Engineer: The target is ketohydroxyglutarate aldolase from Actinomycetota: MTHVSVTVDDGHLAALDGVVEGLRARGMQVDQVLDGLGIITGSVPPDAAGGLAAVAGVASVDEQLGVQLPPPDAPVQ

The starting antibody Fv, numbered sequentially along each chain, is: VH: EVQLVESGGGLVQPGGSLRLSCAASGFTVSNEIMHWVRQAPGKGLEWVAYIIASINIADYADSVKGRFTISADTSKNTAYLQMNSLRAEDTAVYYCARTEIEPGRNDDKGMDYWGQGTLVTVSS VL: DIQMTQSPSSLSASVGDRVTITCRASQDILSYLAWYQQKPGKAPKLLIYSADNLESGVPSRFSGSGSGTDFTLTISSLQPEDFATYYCQQDYGRTFTFGQGTKVEIK

Here is the predicted structure of the unmutated complex.
Amino acid sequence: MTHVSVTVDDGHLAALDGVVEGLRARGMQVDQVLDGLGIITGSVPPDAAGGLAAVAGVASVDEQLGVQLPPPDAPVQ
Amino acid sequence: EVQLVESGGGLVQPGGSLRLSCAASGFTVSNEIMHWVRQAPGKGLEWVAYIIASINIADYADSVKGRFTISADTSKNTAYLQMNSLRAEDTAVYYCARTEIEPGRNDDKGMDYWGQGTLVTVSS
Amino acid sequence: DIQMTQSPSSLSASVGDRVTITCRASQDILSYLAWYQQKPGKAPKLLIYSADNLESGVPSRFSGSGSGTDFTLTISSLQPEDFATYYCQQDYGRTFTFGQGTKVEIK
């Protein structure tokens, strides 16, 4: 299972339930729905991850392909 | 007990850089929505940026995009705002704030905890 | 970006008055609106989230209403500690625009 974050386009923020159902139909196990932000997180079989972008209302899909690295904390000179 | 403490404000010349810190206690920074919100002297509130570090998502207000970078360090339980190419209009008190994320379906519950702010002055 | 317009920009009221502040969004934001109170020299304090949900610890004299584009914050009986500036804030999508603020002053 690959962990993914799905960003919903602005036009579908009022129809988030439909986007969630579309993602589930493509094999995504949904863990969180951040309704106000339009972000849906969960997991999907690795071979199904590429199909999520075709779901109506999906603006982007960000895959977590391994250990999630912390953000940089070094000061900018 | 939830607390947020900002630091790193000060006086800087136009075109300069400054890094703000928001040290958090009572919750795990990477699991929540962390915001920076600023308020110019005598003016209203202006949202600046947010980050959800656990899912590697961040975004910015148009007024700061390309100049400011929000980040978080899980090991220090601290959020940061790196401010580059500073301008006079960036002069403000900078607050950090959080929005709680709960498991499952989660409506935005507003910014329930705020720090006391740190003043940034951009002046020649 | 979604513009948030508050009315009035300021008002004068007496203790015990019913105070109503309005906020209008430039587009439909459903119920994704919060209200904050701010006193001079202090951080903002959350009052209402999701248009009409009272934040824990906030007195019941505060209430929110509305959906779509038109929203209202009501203080049913103004108390001395309620003299402050009030902000609405939309959180629809990935931006978090504040209104200009409404200053509530003692008459």

Analyst: Every structure and every effect on binding discussed here comes from computation rather than experiment.

Engineer: What does heavy Glu32Asp do?

Analyst: It is predicted to be beneficial and joins the parent sequence. The mutation shortens a CDR-H1 side chain while keeping its negative charge. Neither residue makes a lasting contact with the target, so the contacts don't explain the gain.

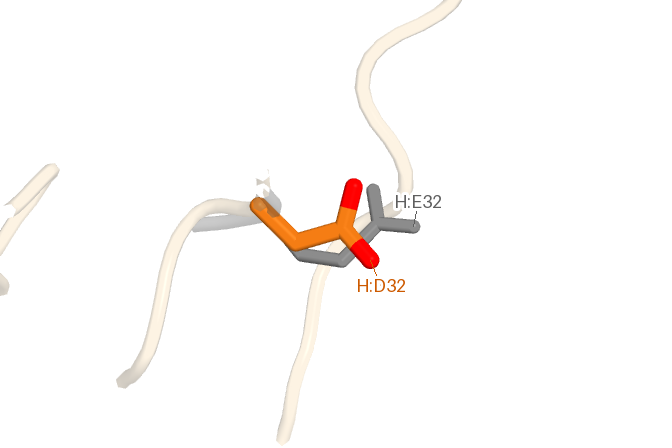
Heavy Glu32Asp, with the old side chain gray and the new one orange; target residues, blue in close-ups, are too distant to appear. Dashes in these pictures mark polar contacts in a single prediction; a bond that most other predictions lack is treated as absent in the text.

Engineer: How about heavy Asn56Val, in CDR-H2?

Analyst: The variant is predicted to bind more weakly, so asparagine stays. It only grazes target Leu69, and valine has no stable partner. Elsewhere, heavy Ile33 leaves target Leu37, light Arg94 leaves target Thr7, and the backbone of heavy Glu102 loses its hydrogen bond to target Gln32. A branched, nonpolar residue may shift how the loop sits.

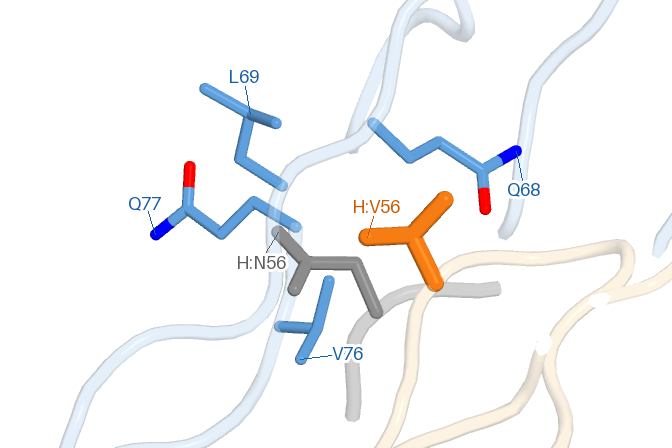
Heavy Asn56Val with target Gln68, Leu69, Val76 and Gln77.

Engineer: And light Arg94Phe?

Analyst: The modelled interface deteriorates sharply, and the mutation is dropped. This CDR-L3 arginine lies against target Thr7 and Leu37, forms a salt bridge with target Asp10, and hydrogen-bonds to the target backbone at Val8, Leu37 and Gly38. Phenylalanine keeps only the Thr7 contact. Its ring has neither charge nor hydrogen-bond donors, which probably accounts for the loss. The heavy Ile33 and Glu102 contacts also disappear.

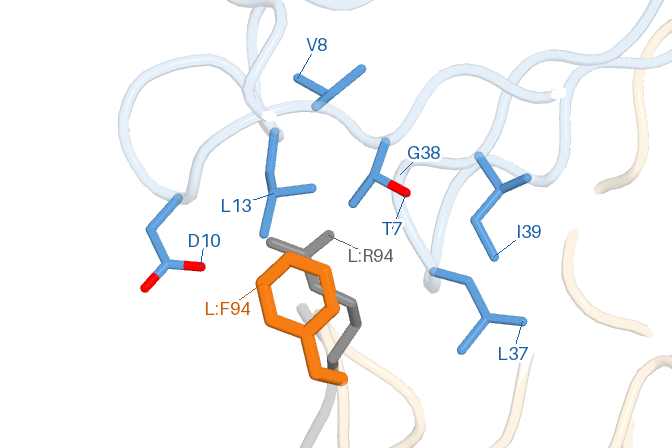
Light Arg94Phe with target Thr7, Val8, Asp10, Leu37 and Gly38.

Engineer: What happens with light Arg94Lys?

Analyst: It is a poorer predicted binder than the parent sequence, which keeps arginine. Lysine retains the charge but holds no steady contact, and the same heavy-chain contacts vanish. Charge alone seems insufficient: arginine's flat guanidinium group can donate hydrogen bonds over a wider span than lysine's amine.

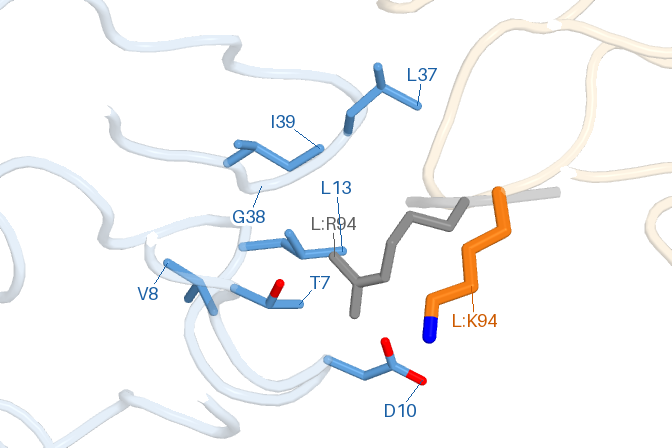
Light Arg94Lys with target Thr7, Val8, Asp10, Leu37 and Gly38.

Engineer: What about its neighbour, light Gly93Asp?

Analyst: That variant is predicted to bind far more weakly, so glycine remains. Its backbone hydrogen-bonds to the backbone of target Gly36, whereas aspartate merely brushes that residue. Light Arg94 loses target Thr7, and the heavy Ile33 and Glu102 contacts go again. Such a close approach probably depends on glycine's small size or conformational freedom.

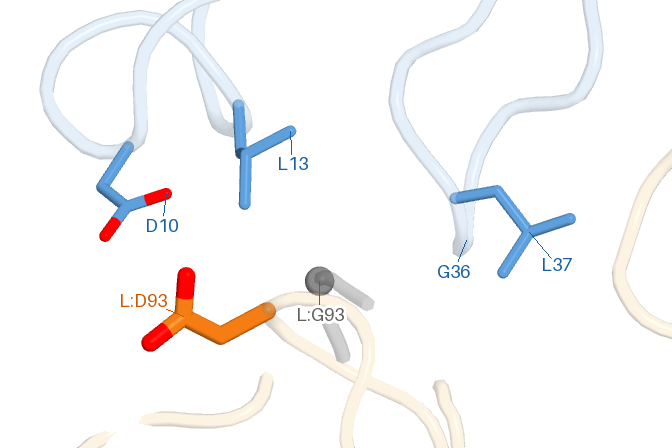
Light Gly93Asp with target Asp10, Leu13, Gly36 and Leu37.

Engineer: How does heavy Asp108Pro fare?

Analyst: The modelled interface improves, and proline enters the parent sequence. The CDR-H3 aspartate has no persistent partner, while proline rests against target Gly36. Its compact ring may fit that target loop while stiffening CDR-H3, and removing a negative charge near an acidic part of the target could also help.

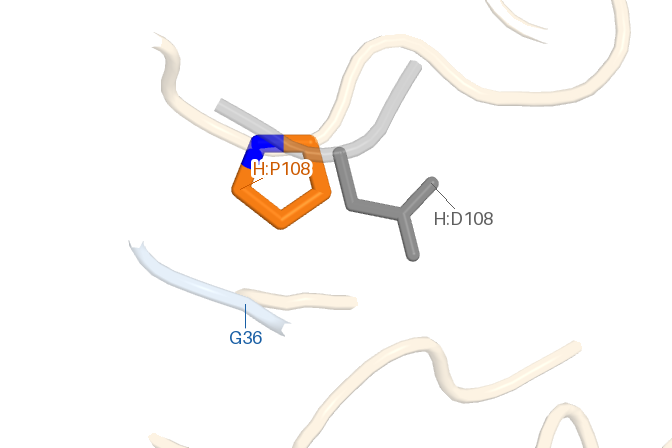
Heavy Asp108Pro with target Gly36.

Engineer: And light Asn53Ser?

Analyst: It is predicted to be neutral and isn't carried forward. Neither small polar residue engages the target from this CDR-L2 position, which fits the lack of effect.

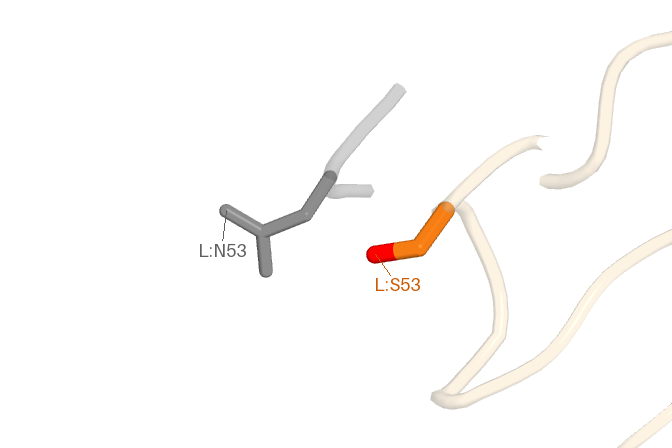
Light Asn53Ser, with no target residue near enough to show.

Engineer: What does heavy Glu102Trp do?

Analyst: Predicted binding is essentially unchanged, so glutamate stays. Either residue hydrogen-bonds to target Gln32 through its own backbone. That is probably why this CDR-H3 position tolerates exchanging an acid for a large aromatic ring.

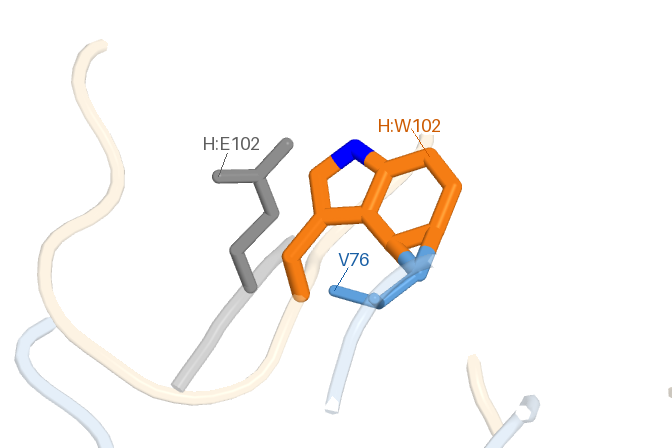
Heavy Glu102Trp with target Val76.

Engineer: What about heavy Pro108Leu?

Analyst: It is predicted to be strongly deleterious, and proline is retained. Leucine contacts target Leu37 instead of Gly36, while heavy Tyr50 loses its own contact with Leu37. Since proline also outperforms aspartate, its shape or backbone constraint seems to matter more than simply being nonpolar.

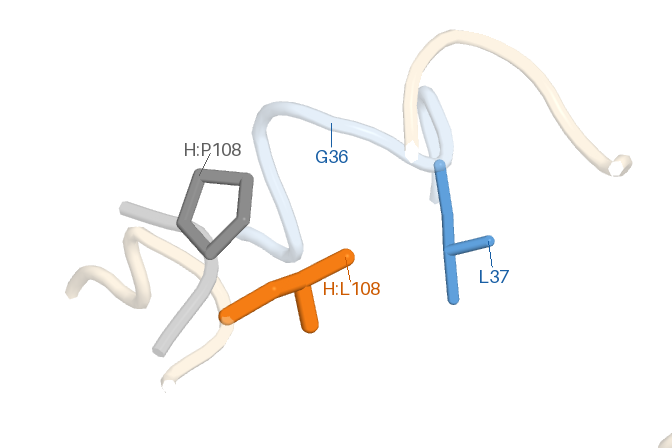
Heavy Pro108Leu with target Gly36 and Leu37.

Engineer: How does heavy Ile52Asn turn out?

Analyst: This is a much poorer predicted binder and is set aside. The CDR-H2 isoleucine lightly touches target Leu34, Leu37 and Ile39, whereas asparagine just reaches Leu34. Such faint contacts hardly explain the size of the effect. Isoleucine may help cover this hydrophobic patch, where a polar amide would be costly to bury.

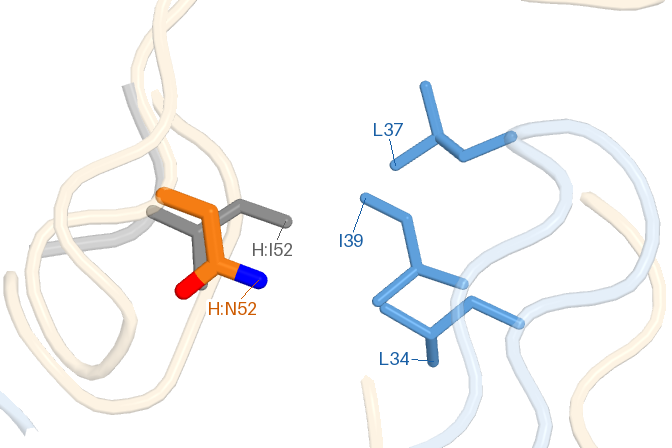
Heavy Ile52Asn with target Leu34, Leu37 and Ile39.

Engineer: What comes of heavy Ile57Val + heavy Ile101Gln + light Phe96Tyr?

Analyst: The modelled interface deteriorates, and none is kept. Heavy Ile57 sits against target Ile39, but the shorter valine only skims it and target Ser5. Heavy Gln101 still meets target Leu34, and light Tyr96 still meets target Leu37, though each brings a polar group to a hydrophobic contact. Light Arg94 also loses its hydrogen bond to the Leu37 backbone. Any of these mutations could be responsible.

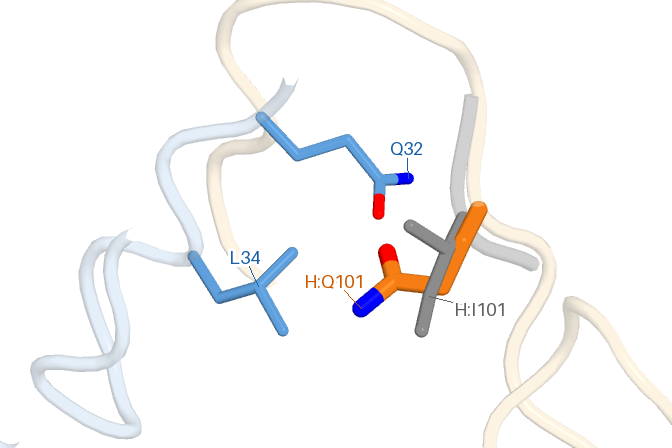
Heavy Ile101Gln with target Gln32 and Leu34.

Engineer: And heavy Ser54Asp?

Analyst: The variant is predicted to bind about as well as the parent sequence, which keeps serine. That CDR-H2 residue has only a glancing contact with target Gln64, and aspartate has no steady one, so little appears to be lost.

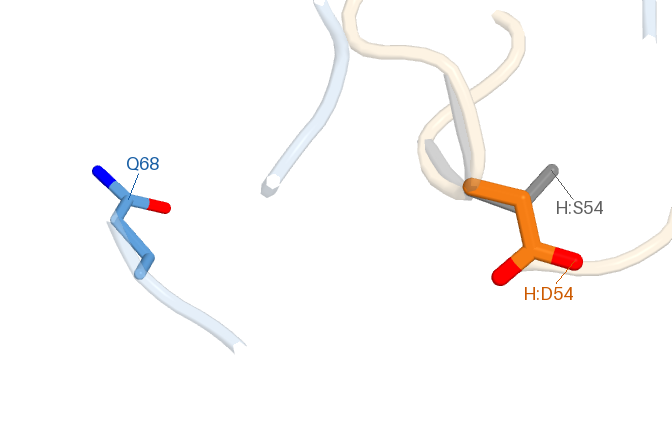
Heavy Ser54Asp with target Gln68.

Engineer: What about heavy Ile33Leu + Gly104Val + Asn106Arg?

Analyst: The combination is predicted to bind much more weakly and is discarded. Heavy Leu33 preserves the contact with target Leu37. In CDR-H3, heavy Gly104 pairs backbone to backbone with target Asp31 and Val33, and heavy Asn106 does so with target Val33 and Asp35. Their replacements keep only the bonds to Val33, although arginine still lies against target Leu34. Heavy Pro108 also leaves target Gly36. Bulkier residues may distort the pairing along this target strand, but no mutation can be blamed individually.

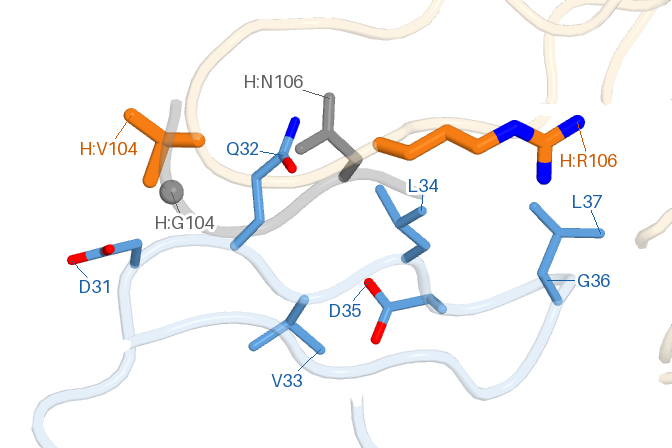
Heavy Gly104Val + Asn106Arg with the target stretch from Asp31 to Leu37.

Engineer: How does heavy Arg105Asn fare?

Analyst: It is predicted to be deleterious, so arginine stays. Arginine forms salt bridges with target Asp17 and Asp35 and leans on target Val33 and Asp35. The shorter, neutral asparagine retains only Val33. Heavy Gly104 loses its backbone bond to Val33, and heavy Asn106 slips off target Leu34. Heavy Ile55 and Ile57 gain contacts with target Ser5, apparently too little to offset the lost charge pairing and looser loop.

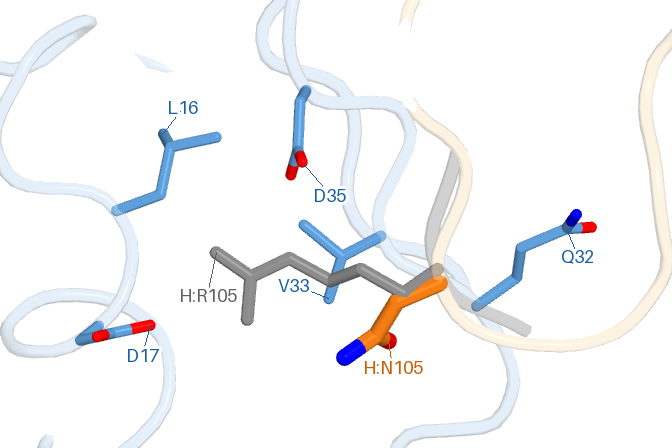
Heavy Arg105Asn with target Leu16, Asp17, Gln32, Val33 and Asp35.

Engineer: And light Tyr32His, in CDR-L1?

Analyst: It gives a poorer predicted binder and isn't adopted. Both rings lie against target Asp35 and Gly36. With histidine, heavy Pro108 loses Gly36, while light Arg94 gains target Ile39. The smaller ring may fill this space less well, though the contacts offer no clear explanation.

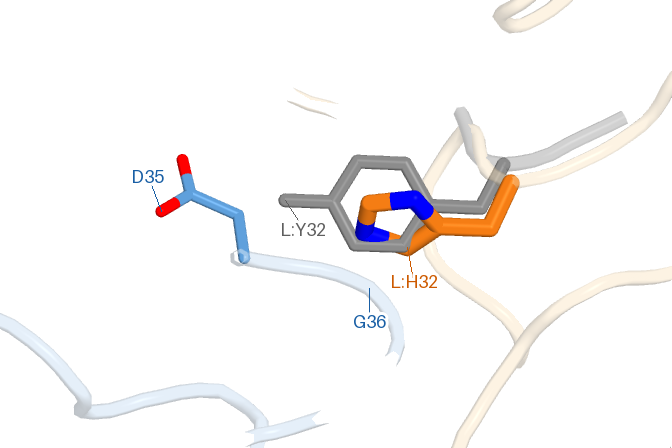
Light Tyr32His with target Asp35 and Gly36.

Engineer: What happens with heavy Ile55Tyr + heavy Asp107Glu + light Leu30Arg?

Analyst: The variant is predicted to bind more tightly and becomes the parent sequence. Heavy Ile55 touches target Thr41 and Gln64. Tyrosine spreads across target Gln32, Leu34, Ile39 and Thr41, hydrogen-bonds to Gln32, and bonds through its backbone to target Ser5. Nearby, heavy Asn56 now hydrogen-bonds to the backbone of target Glu63 and meets target Leu65, while heavy Ile57 reaches Ser5.

Heavy Asp107 sits near the like-charged target Asp35, which glutamate only grazes, perhaps easing repulsion. Light Arg30 contacts target Ala14 just as leucine does. Meanwhile, heavy Tyr50 loses target Leu37 and heavy Pro108 loses target Gly36. Tyrosine's broad ring and hydroxyl plausibly suit this partly polar, partly hydrophobic surface, but the gain can be assigned only to the combination.

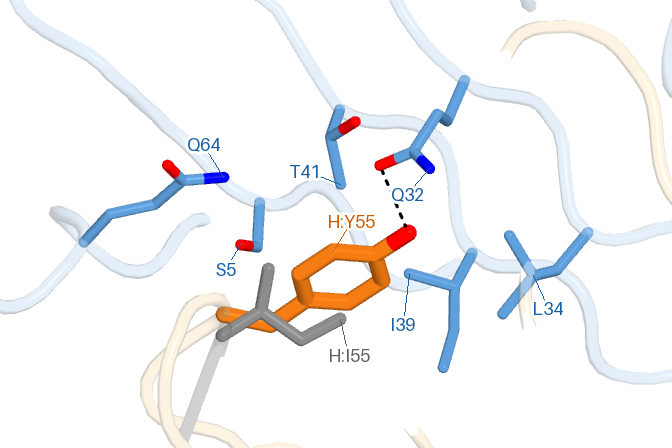
Heavy Ile55Tyr with target Ser5, Gln32, Leu34, Ile39, Thr41 and Gln64.

Engineer: What does heavy Ile57Arg do?

Analyst: The modelled interface deteriorates greatly, so isoleucine remains. Arginine keeps the contact with target Ile39 but loses target Ser5. Heavy Tyr55 gives up Ile39 and its hydrogen bond to target Gln32, and heavy Arg105 no longer rests against target Asp35. New bonds, from heavy Ser54 to target Leu65 and from light Arg30 and Tyr32 to Asp35, don't compensate. A long, charged side chain probably fits poorly beside the hydrophobic patch.

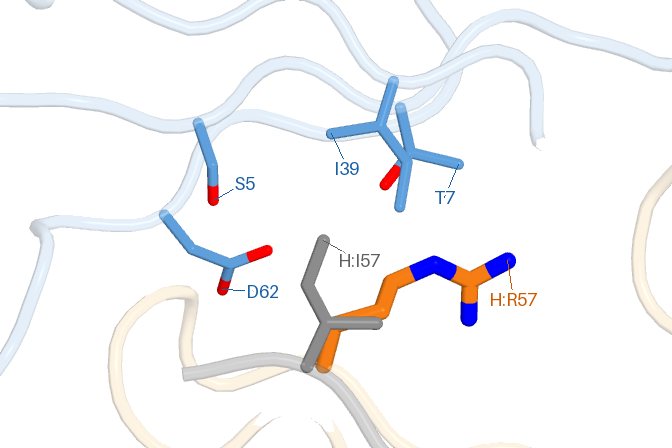
Heavy Ile57Arg with target Ser5, Thr7, Ile39 and Asp62.

Engineer: Which design is best overall?

Analyst: It carries heavy Glu32Asp + Ile55Tyr + Asp107Glu + Asp108Pro, together with light Leu30Arg. It is a far better predicted binder than the starting antibody, and its interface is modelled with confidence.

Its sequence is: VH: EVQLVESGGGLVQPGGSLRLSCAASGFTVSNDIMHWVRQAPGKGLEWVAYIIASYNIADYADSVKGRFTISADTSKNTAYLQMNSLRAEDTAVYYCARTEIEPGRNEPKGMDYWGQGTLVTVSS VL: DIQMTQSPSSLSASVGDRVTITCRASQDIRSYLAWYQQKPGKAPKLLIYSADNLESGVPSRFSGSGSGTDFTLTISSLQPEDFATYYCQQDYGRTFTFGQGTKVEIK

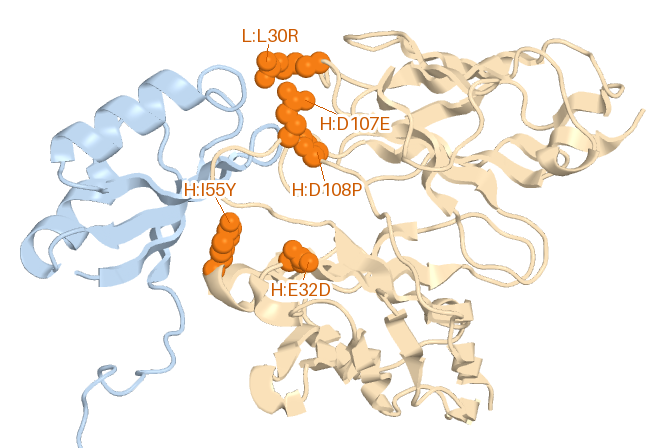
The final complex, with the target pale blue, the antibody pale orange and the side chains that differ from the start as orange spheres.

Engineer: What does this target want from a binder?

Analyst: The predictions favor a close fit around target residues 32 to 39, built on backbone hydrogen bonds from heavy positions 102, 104 and 106 and light Gly93. They favor glycine at light 93, proline at heavy 108 and tyrosine at light 32, whereas heavy 102 tolerates a very different side chain.

Arginine is preferred at heavy 105, where it pairs with target Asp17 and Asp35, and at light 94, where it bonds to the target backbone. The latter's salt bridge with target Asp10 is absent from the final model.

Around target Leu34, Leu37 and Ile39, the predictions favor hydrophobic residues, most clearly heavy Ile52 and Ile57. Heavy Tyr55, heavy Ile101 and light Phe96 also cover this patch, although their individual contributions aren't isolated.

The changes to avoid, by these predictions, are polar or charged replacements for heavy Ile52 and Ile57, loss of either key arginine, valine at heavy 56, and extra bulk where the backbones meet.